The target was a SpoIIAA-like protein from Pseudomonadota.

Target sequence: MINIEETGNLIVVAVIGEFTLDDFRQFEDQVLYQFHFNGEANLLLDLRDMVSYSVDVAWKEIRFMREHGSKINRVAVVTDSQWQVWSAWVSNLFTDADVVVFSDYDEAYGWARI

Starting minibinder sequence: NEKEKDALIQKILIQAALGLPVPEKLRKEFKELTDDPITINALEAGIKLNEGKGTPEYEKLDDEFYEEFKKFMKRFFKKHGIKSQ

Predicted structure:
Amino acid sequence: MINIEETGNLIVVAVIGEFTLDDFRQFEDQVLYQFHFNGEANLLLDLRDMVSYSVDVAWKEIRFMREHGSKINRVAVVTDSQWQVWSAWVSNLFTDADVVVFSDYDEAYGWARI
Amino acid sequence: NEKEKDALIQKILIQAALGLPVPEKLRKEFKELTDDPITINALEAGIKLNEGKGTPEYEKLDDEFYEEFKKFMKRFFKKHGIKSQ
Repeated sequence: MINIEETGNLIVVAVIGEFTLDDFRQFEDQVLYQFHFNGEANLLLDLRDMVSYSVDVAWKEIRFMREHGSKINRVAVVTDSQWQVWSAWVSNLFTDADVVVFSDYDEAYGWARI
Repeated sequence: NEKEKDALIQKILIQAALGLPVPEKLRKEFKELTDDPITINALEAGIKLNEGKGTPEYEKLDDEFYEEFKKFMKRFFKKHGIKSQ
């Protein structure tokens, strides 16, 4: 399940429990909407409550990034130490973006809004 | 060392999946990175996909890489304690 909120050019995504294909479709629709109106986006990925992740979703993310990845400038990842492997995945996936990992949500939010 | 090899393997596979260049030396020497058959199969499929970019066979190569990439990622998530489907 995801919760998506938009503020300016920033898309805030909180993943809660399992990140499903339906969740990815919602994410994809929101990001494409932002690209349409602003040409670019920044992301905050709050992964603190994520429990599981689908390999099929990982592949859909790769295909999305293959076509649209250059339009994402900043990615803030909010995670605790148990998801360190995930921060490496995110950094490799968003090759054109500045990817920074935070433990504090408010610091991540402040950085990602610039 | 093993951590450096693992990081390089992950980077090669993701770069191939994104359609980004893979260095020629790595395309020739990838079997030196690992003895794991699942990882070798994924690297082979990823390198074939990278070499096939711009050809009529690209979509078929992409489907083949997807199947091997799934096997690799399931093992990778399990190795690192990440639940997956």

All structures and outcomes described here are model predictions, and none was tested experimentally.

When D62P was introduced into the starting design, predicted binding was weakened. Binder D62, in helix 4, had formed salt bridges with target R63 and R66, and the variant could not be placed reliably on the target. Proline removed the charge and probably disturbed the helix as well. The starting design remained the running best.

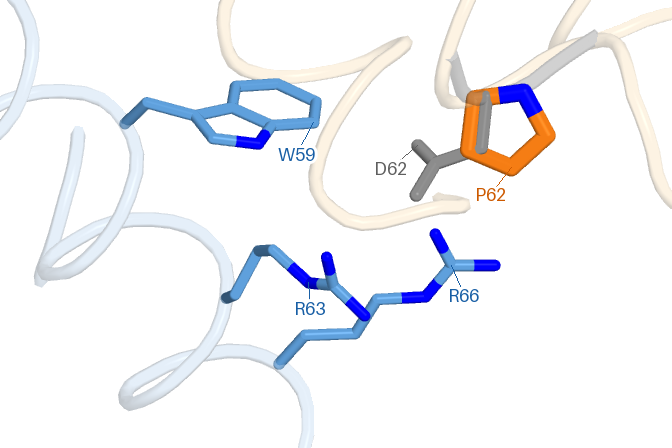
D62P near target W59, R63 and R66, with the old side chain in gray, the new one in orange and target residues in blue. Dashes in these pictures mark polar contacts in a single prediction; the text follows the consensus of the predictions, so the two can differ.

With L20K+P56E+F77M+S84N, predicted binding improved, and this became the running best. Binder loop residue L20 had only grazed target T95, whereas lysine formed a salt bridge with target D96. In helix 4, M77 kept the packing against target Y53 but gave up V55. Binder N84 lay loosely along target Y53 to V55, and position 56 made no lasting contact. Elsewhere, binder Q10 engaged target A88 and W89 and binder L18 reached target T95, while binder Q85 lost its hydrogen bond to target E18. The new charge pair was a plausible contributor, though it was not isolated.

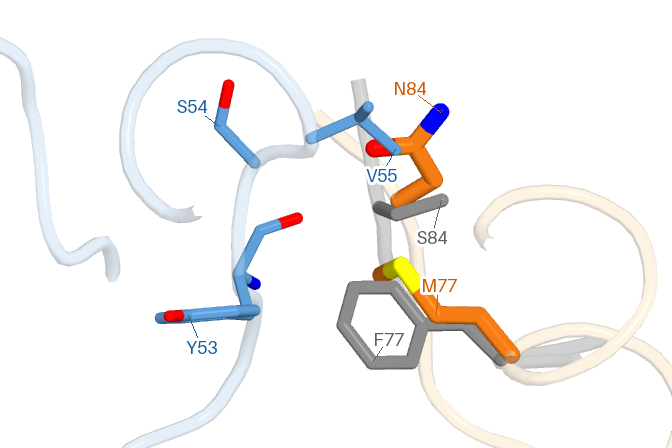
F77M and S84N beside target Y53, S54 and V55.

The computed affinity conferred by N1S roughly equalled that of the running best. Neither side chain at the binder's N-terminus held a contact with the target, and the replacement was not kept.

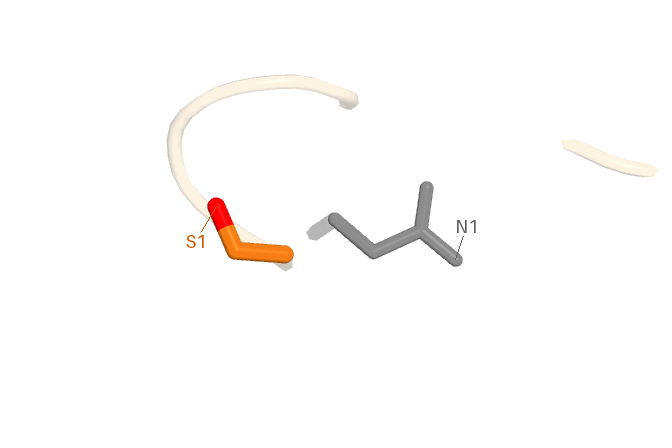
N1S, with no target residue near enough to draw.

The binder was next changed by L8R+F76Y+Q85N. Predicted binding was enhanced, and all three were carried forward. Binder Q85 had already lain against target Y53 and S54 and bonded to the backbone of F19 and Y53. The shorter asparagine kept these contacts and added hydrogen bonds to target E18, S52 and the S54 backbone, suggesting a closer fit to these loops, although its share of the gain was not separated. Binder Y76 rested on target V85 as phenylalanine had, and position 8 stayed out of the interface. Along helix 1, A7 and K11 picked up target N92 and L18 picked up target R66, while Q10 lost its newly gained contacts.

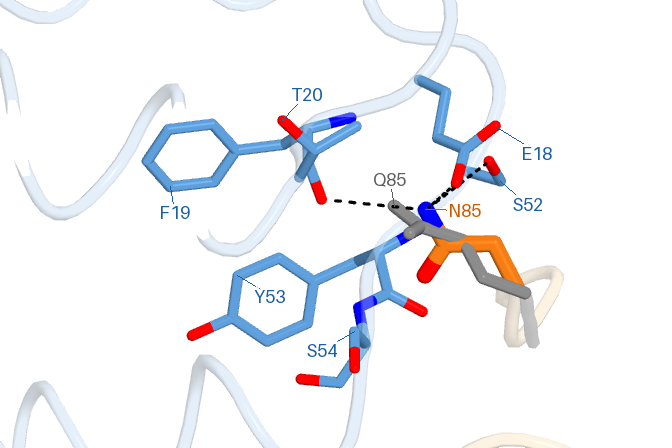
Q85N among target E18, F19, S52, Y53 and S54.

When F30Y+R75K was introduced, modelled binding was improved, giving a new running best. Neither position, in binder helices 2 and 4 respectively, engaged the target before or after. Binder L18 lost its packing on target R66, and binder G81 its backbone hydrogen bond to target Q82. The contacts did not explain this gain.

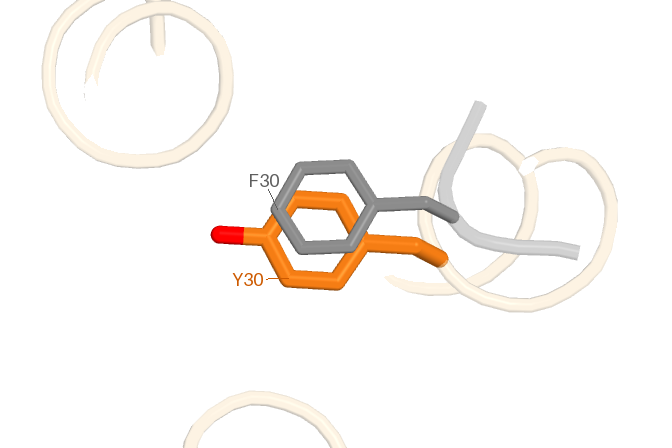
F30Y, with no target residue within drawing range.

With L18I+L49W+K83V+N84Y, predicted binding weakened, and the set was dropped. Binder L18 had packed against target M65 and T95, which the β-branched isoleucine only skimmed. In the binder's tail, Y84 lost the hydrogen bond that asparagine had made to the target V55 backbone, and N85 let go of target S52. Binder V83 preserved the main-chain pairing with target Y53. New packing of binder W49 on target R66 and binder M77 on target V55 apparently did not make up for the losses.

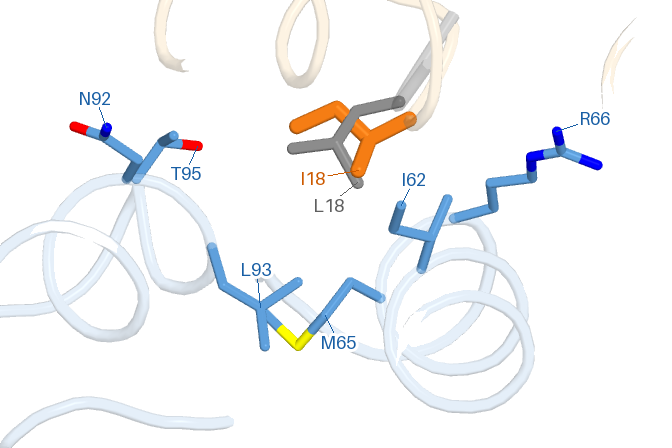
L18I facing target I62, M65, R66 and T95.

The predicted affinity conferred by L49V+D62N+F65V+F69W fell far below that of the running best, and no dependable bound arrangement emerged. Binder L49 had been peripheral, but D62 had paired with the target arginines, F65 had lain on target W59, and F69 had sat among target A58, W59, I62 and W89. Altering charge and shape together probably spoiled this face of helix 4, with no single replacement identifiable as the cause.

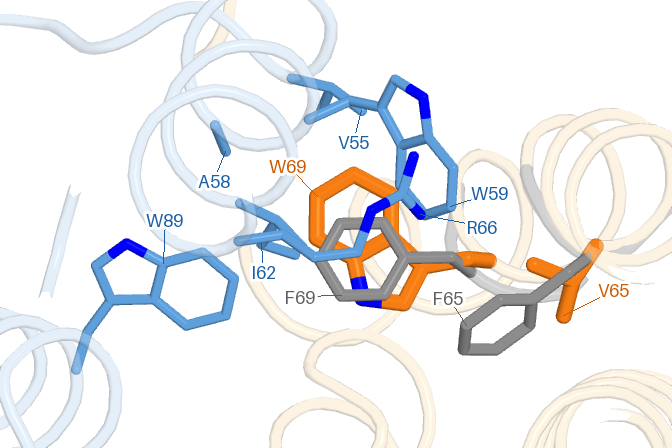
F69W and F65V with target A58, W59, I62 and W89.

The binder was then changed by F69Y alone. What followed was a large impairment of predicted binding. Of the target residues that had surrounded the phenylalanine, A58, W59, I62 and W89, tyrosine retained only I62. Binder A7 and Q10 also lost their hydrogen bonds to target N92, although binder L18 and Y58 gained contacts with target R66. The likely difficulty was the added hydroxyl, which needs both room and a polar partner in an otherwise hydrophobic site.

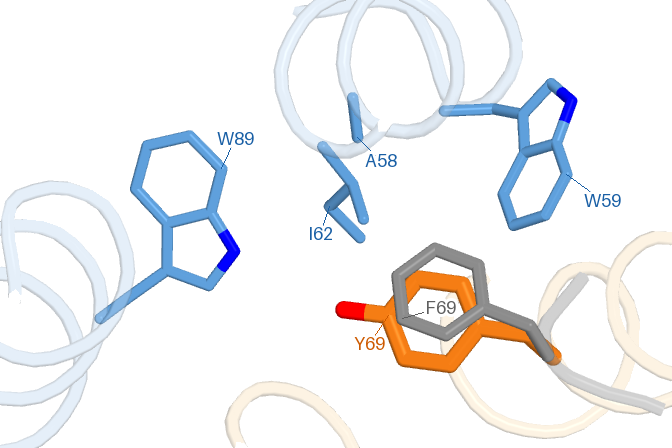
F69Y among target A58, W59, I62 and W89.

When K3Y+D62S was introduced into the running best, computed binding was greatly weakened. Binder Y3 packed on target Q84, which lysine had only brushed. Serine at 62, however, was short and neutral, lost the salt bridges to target R63 and R66, and scarcely reached W59. The bond from binder A7 to target N92 went too. Loss of the acid seemed the likelier cause, in line with the earlier rounds that replaced it.

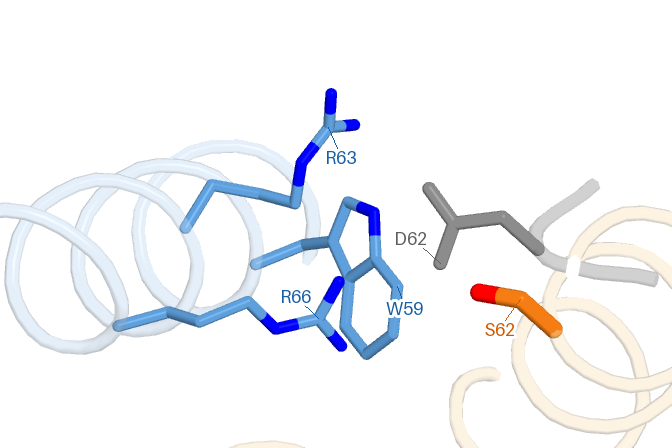
D62S opposite target W59, R63 and R66.

With Y76H, predicted binding weakened sharply. Binder Y76, in helix 4, had covered target V85, and the smaller, more polar histidine made only glancing contact. Binder A7 lost its bond to target N92, and binder N85 lost its packing on target S52 and its main-chain pairing with Y53. A six-membered aromatic ring on this valine may therefore have helped to seat more distant parts of the binder.

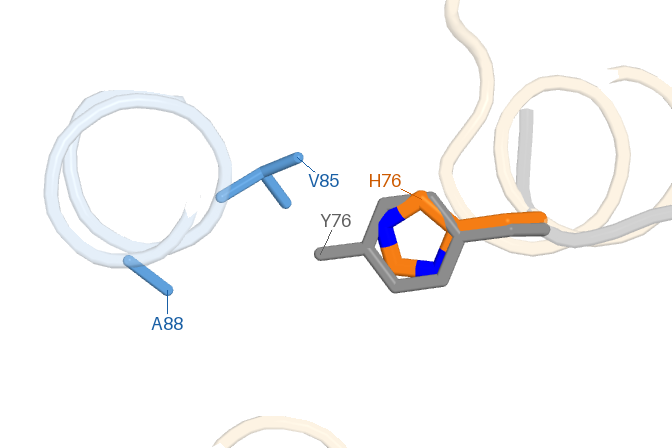
Y76H next to target V85 and A88.

The modelled affinity conferred by Y66E exceeded that of the running best, and the replacement was kept. Binder Y66, in helix 4, had hydrogen-bonded to target D56 and packed on W59. Glutamate still lay against W59 and now hydrogen-bonded to it. One turn along, binder K70 gained a salt bridge to target D56 and packing on D56 and W59, while binder N85 lost a hydrogen bond to target S52. An acid near a target aspartate might have looked unpromising, but the exchange of partners apparently suited both sides, giving the indole an acceptor and the aspartate a positive charge.

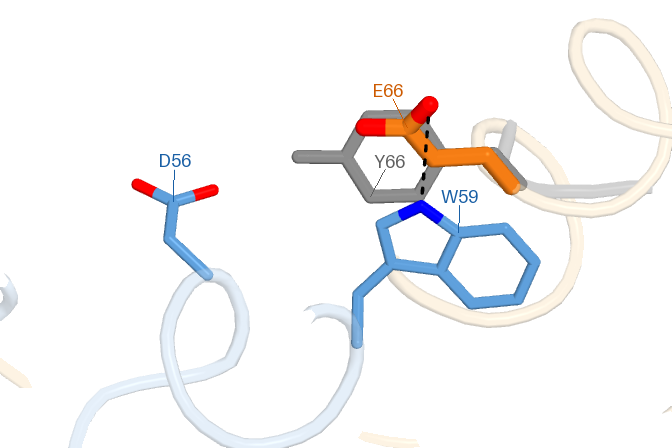
Y66E beside target D56 and W59.

The binder was changed by I82V, and a large predicted impairment followed. In the loop after helix 4, isoleucine had bridged target Q82, V85 and W86, whereas valine reached only V85. Binder N85 regained its bond to target S52, and binder K3 came off target Q84. One methylene group evidently mattered, probably because it let the side chain span this patch.

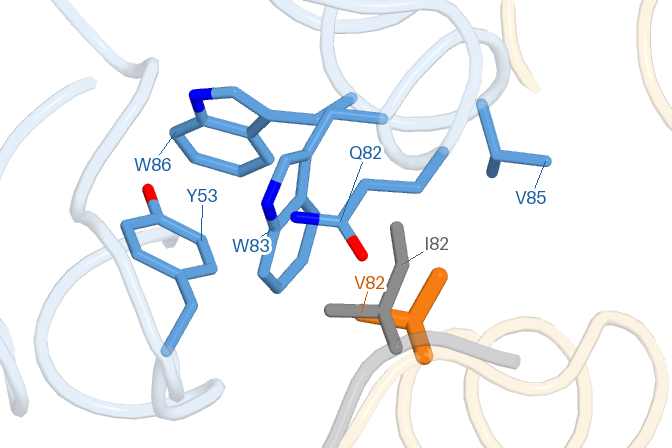
I82V with target Q82, V85 and W86.

When Q15R was introduced, predicted binding was left essentially unchanged, and the running best stood. Binder Q15, in helix 1, had made only marginal contact with target T95, and arginine found no stable partner.

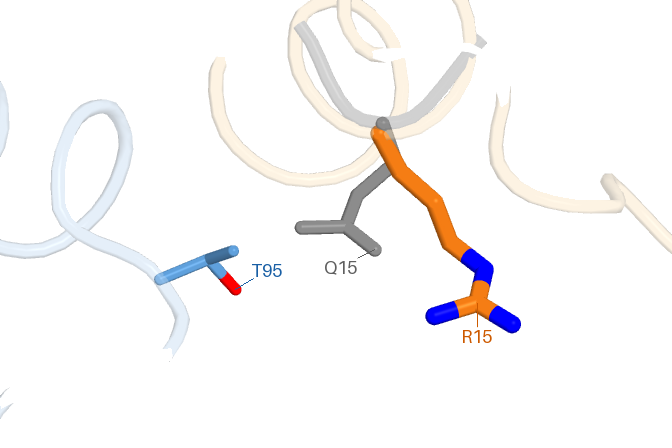
Q15R near target T95.

With F69P+K74G, modelled binding weakened severely, and the complex could not be predicted with confidence. Binder F69 had packed on target I62 and W89, and binder K74 on target V55. Besides removing those side chains, the pair put two poor helix formers into helix 4, which probably undermined the main binding element.

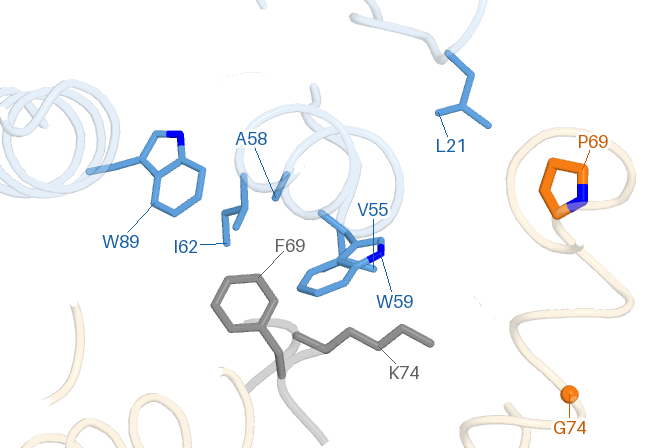
F69P and K74G, overlaid on the earlier design's pose, near target V55, W59, I62 and W89.

The computed affinity conferred by Q10N+M77F+N84S+N85Q trailed that of the running best by a wide margin. Binder Q10 had packed on target W89 and hydrogen-bonded to N92, and the shorter asparagine hardly reached either. The other three replacements restored starting residues. Binder F77 recovered packing on target V55, but S84 lost the bond to that residue's backbone, and Q85 kept only a hydrogen bond to target E18. Both helix 1 and the tail seemed to loosen, so the loss could not be assigned to one position.

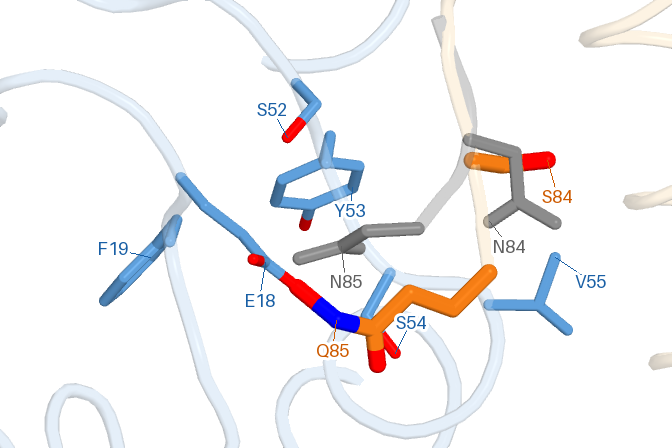
N85Q and N84S along target E18, S52, Y53, S54 and V55.

The binder was changed by H80W+K83W, which impaired predicted binding. At binder position 80, tryptophan sat on target V85 as histidine had. Binder K83 had packed on target S52 and paired with the Y53 backbone, whereas tryptophan instead packed against target Y53 and W86. Binder M73 and N84 lost their contacts with target V55, and binder F69 with target W89. The added bulk may have pulled the tail out of register.

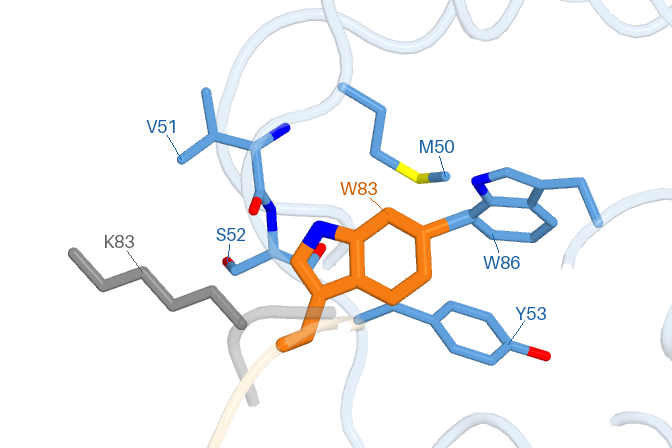
K83W near target S52, Y53 and W86.

When K3P+F65Y+N85Q was introduced into the running best, binding was predicted to be much weaker. Proline abandoned the contact of binder K3 with target Q84, while Y65 still lay on target W59. Binder Q85 retained packing on target E18 and S52 and the pairing with Y53, but lacked asparagine's hydrogen bonds to E18 and the S54 backbone. Binder A7 also came away from target N92, and binder D62 from target W59. Any of the three replacements could have contributed.

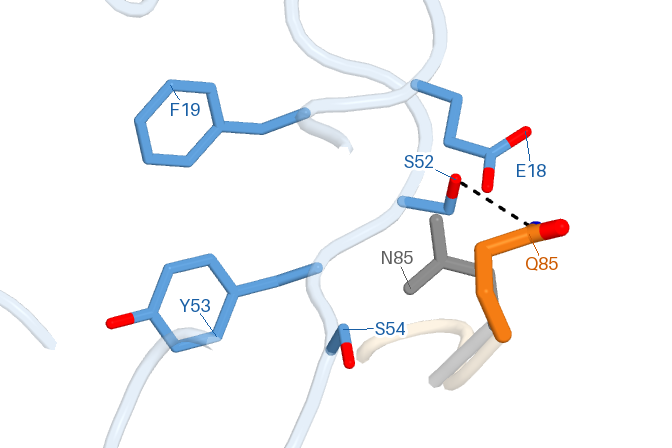
N85Q beside target E18, S52, Y53 and S54.

With Q10E+D62P, computed binding weakened greatly, leaving no credible placement on the target. Binder Q10 had engaged target W89 and N92, and binder D62 had engaged target W59, R63 and R66. D62P alone had already unsettled the starting complex, so it was the main suspect, and the effect of Q10E remained unresolved.

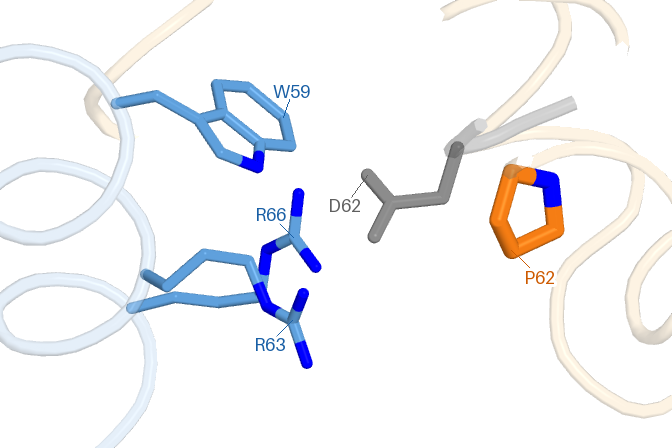
D62P, superposed on the earlier design's pose, with target W59, R63 and R66.

The predicted affinity conferred by M77W+N85F trailed that of the running best. Binder M77 had touched only target Y53, and tryptophan added V55, A58 and W89. Phenylalanine at binder position 85, however, lost asparagine's hydrogen bonds to target E18, Y53 and S54, and helix 1 shed contacts with target Q84, W89 and N92. The extra hydrophobic packing apparently did not repay these losses.

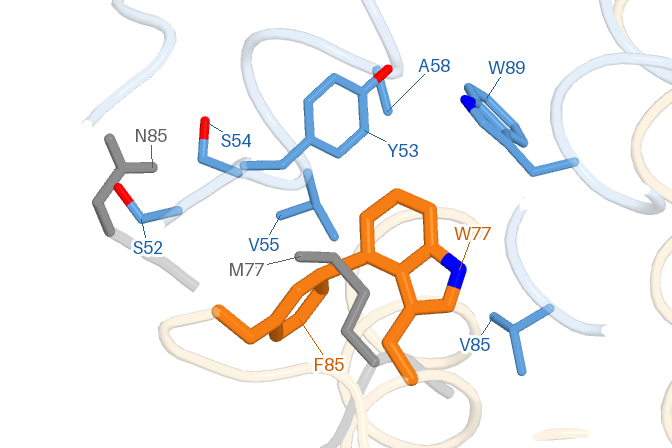
M77W and N85F with target S52, Y53, S54, V55, A58 and W89.

The best design overall was therefore the one from the Y66E round. It carried L8R+L20K+F30Y+P56E+Y66E+R75K+F76Y+F77M+S84N+Q85N, had a confidently modelled interface, and was predicted to bind far better than the start.

Final sequence: NEKEKDARIQKILIQAALGKPVPEKLRKEYKELTDDPITINALEAGIKLNEGKGTEEYEKLDDEFEEEFKKFMKKYMKKHGIKNN

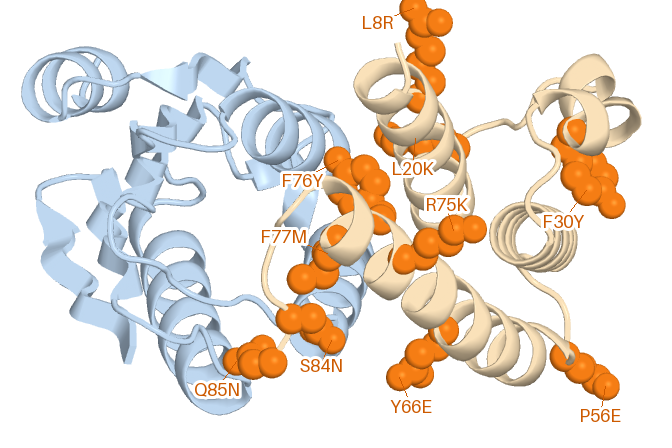
The whole final complex, with the target in pale blue, the binder in pale orange and side chains that differ from the start as orange spheres.

On this target, the predictions favored closely fitted hydrophobic side chains: binder F69 against target I62 and W89, F65 on target W59, tyrosine or phenylalanine at 76 on target V85, and isoleucine at 82 spanning target Q82, V85 and W86. Around these they favored complementary polar groups, with binder D62 facing target R63 and R66, E66 bonded to target W59, K70 paired with target D56 and, less certainly, K20 paired with target D96. Helix 1 contributed Q10 and I14 against target W89 and N92, and L18 against target M65. The preferred tail paired its backbone with target Y53 and used short amides at 84 and 85 to bond to target E18, S54 and V55, although that evidence came from combined replacements.

The predictions argued against proline in helix 4, loss of the acid at binder position 62, a hydroxyl on the ring at 69, smaller side chains at 76 or 82, and bulky aromatics that traded the tail's hydrogen bonds for packing.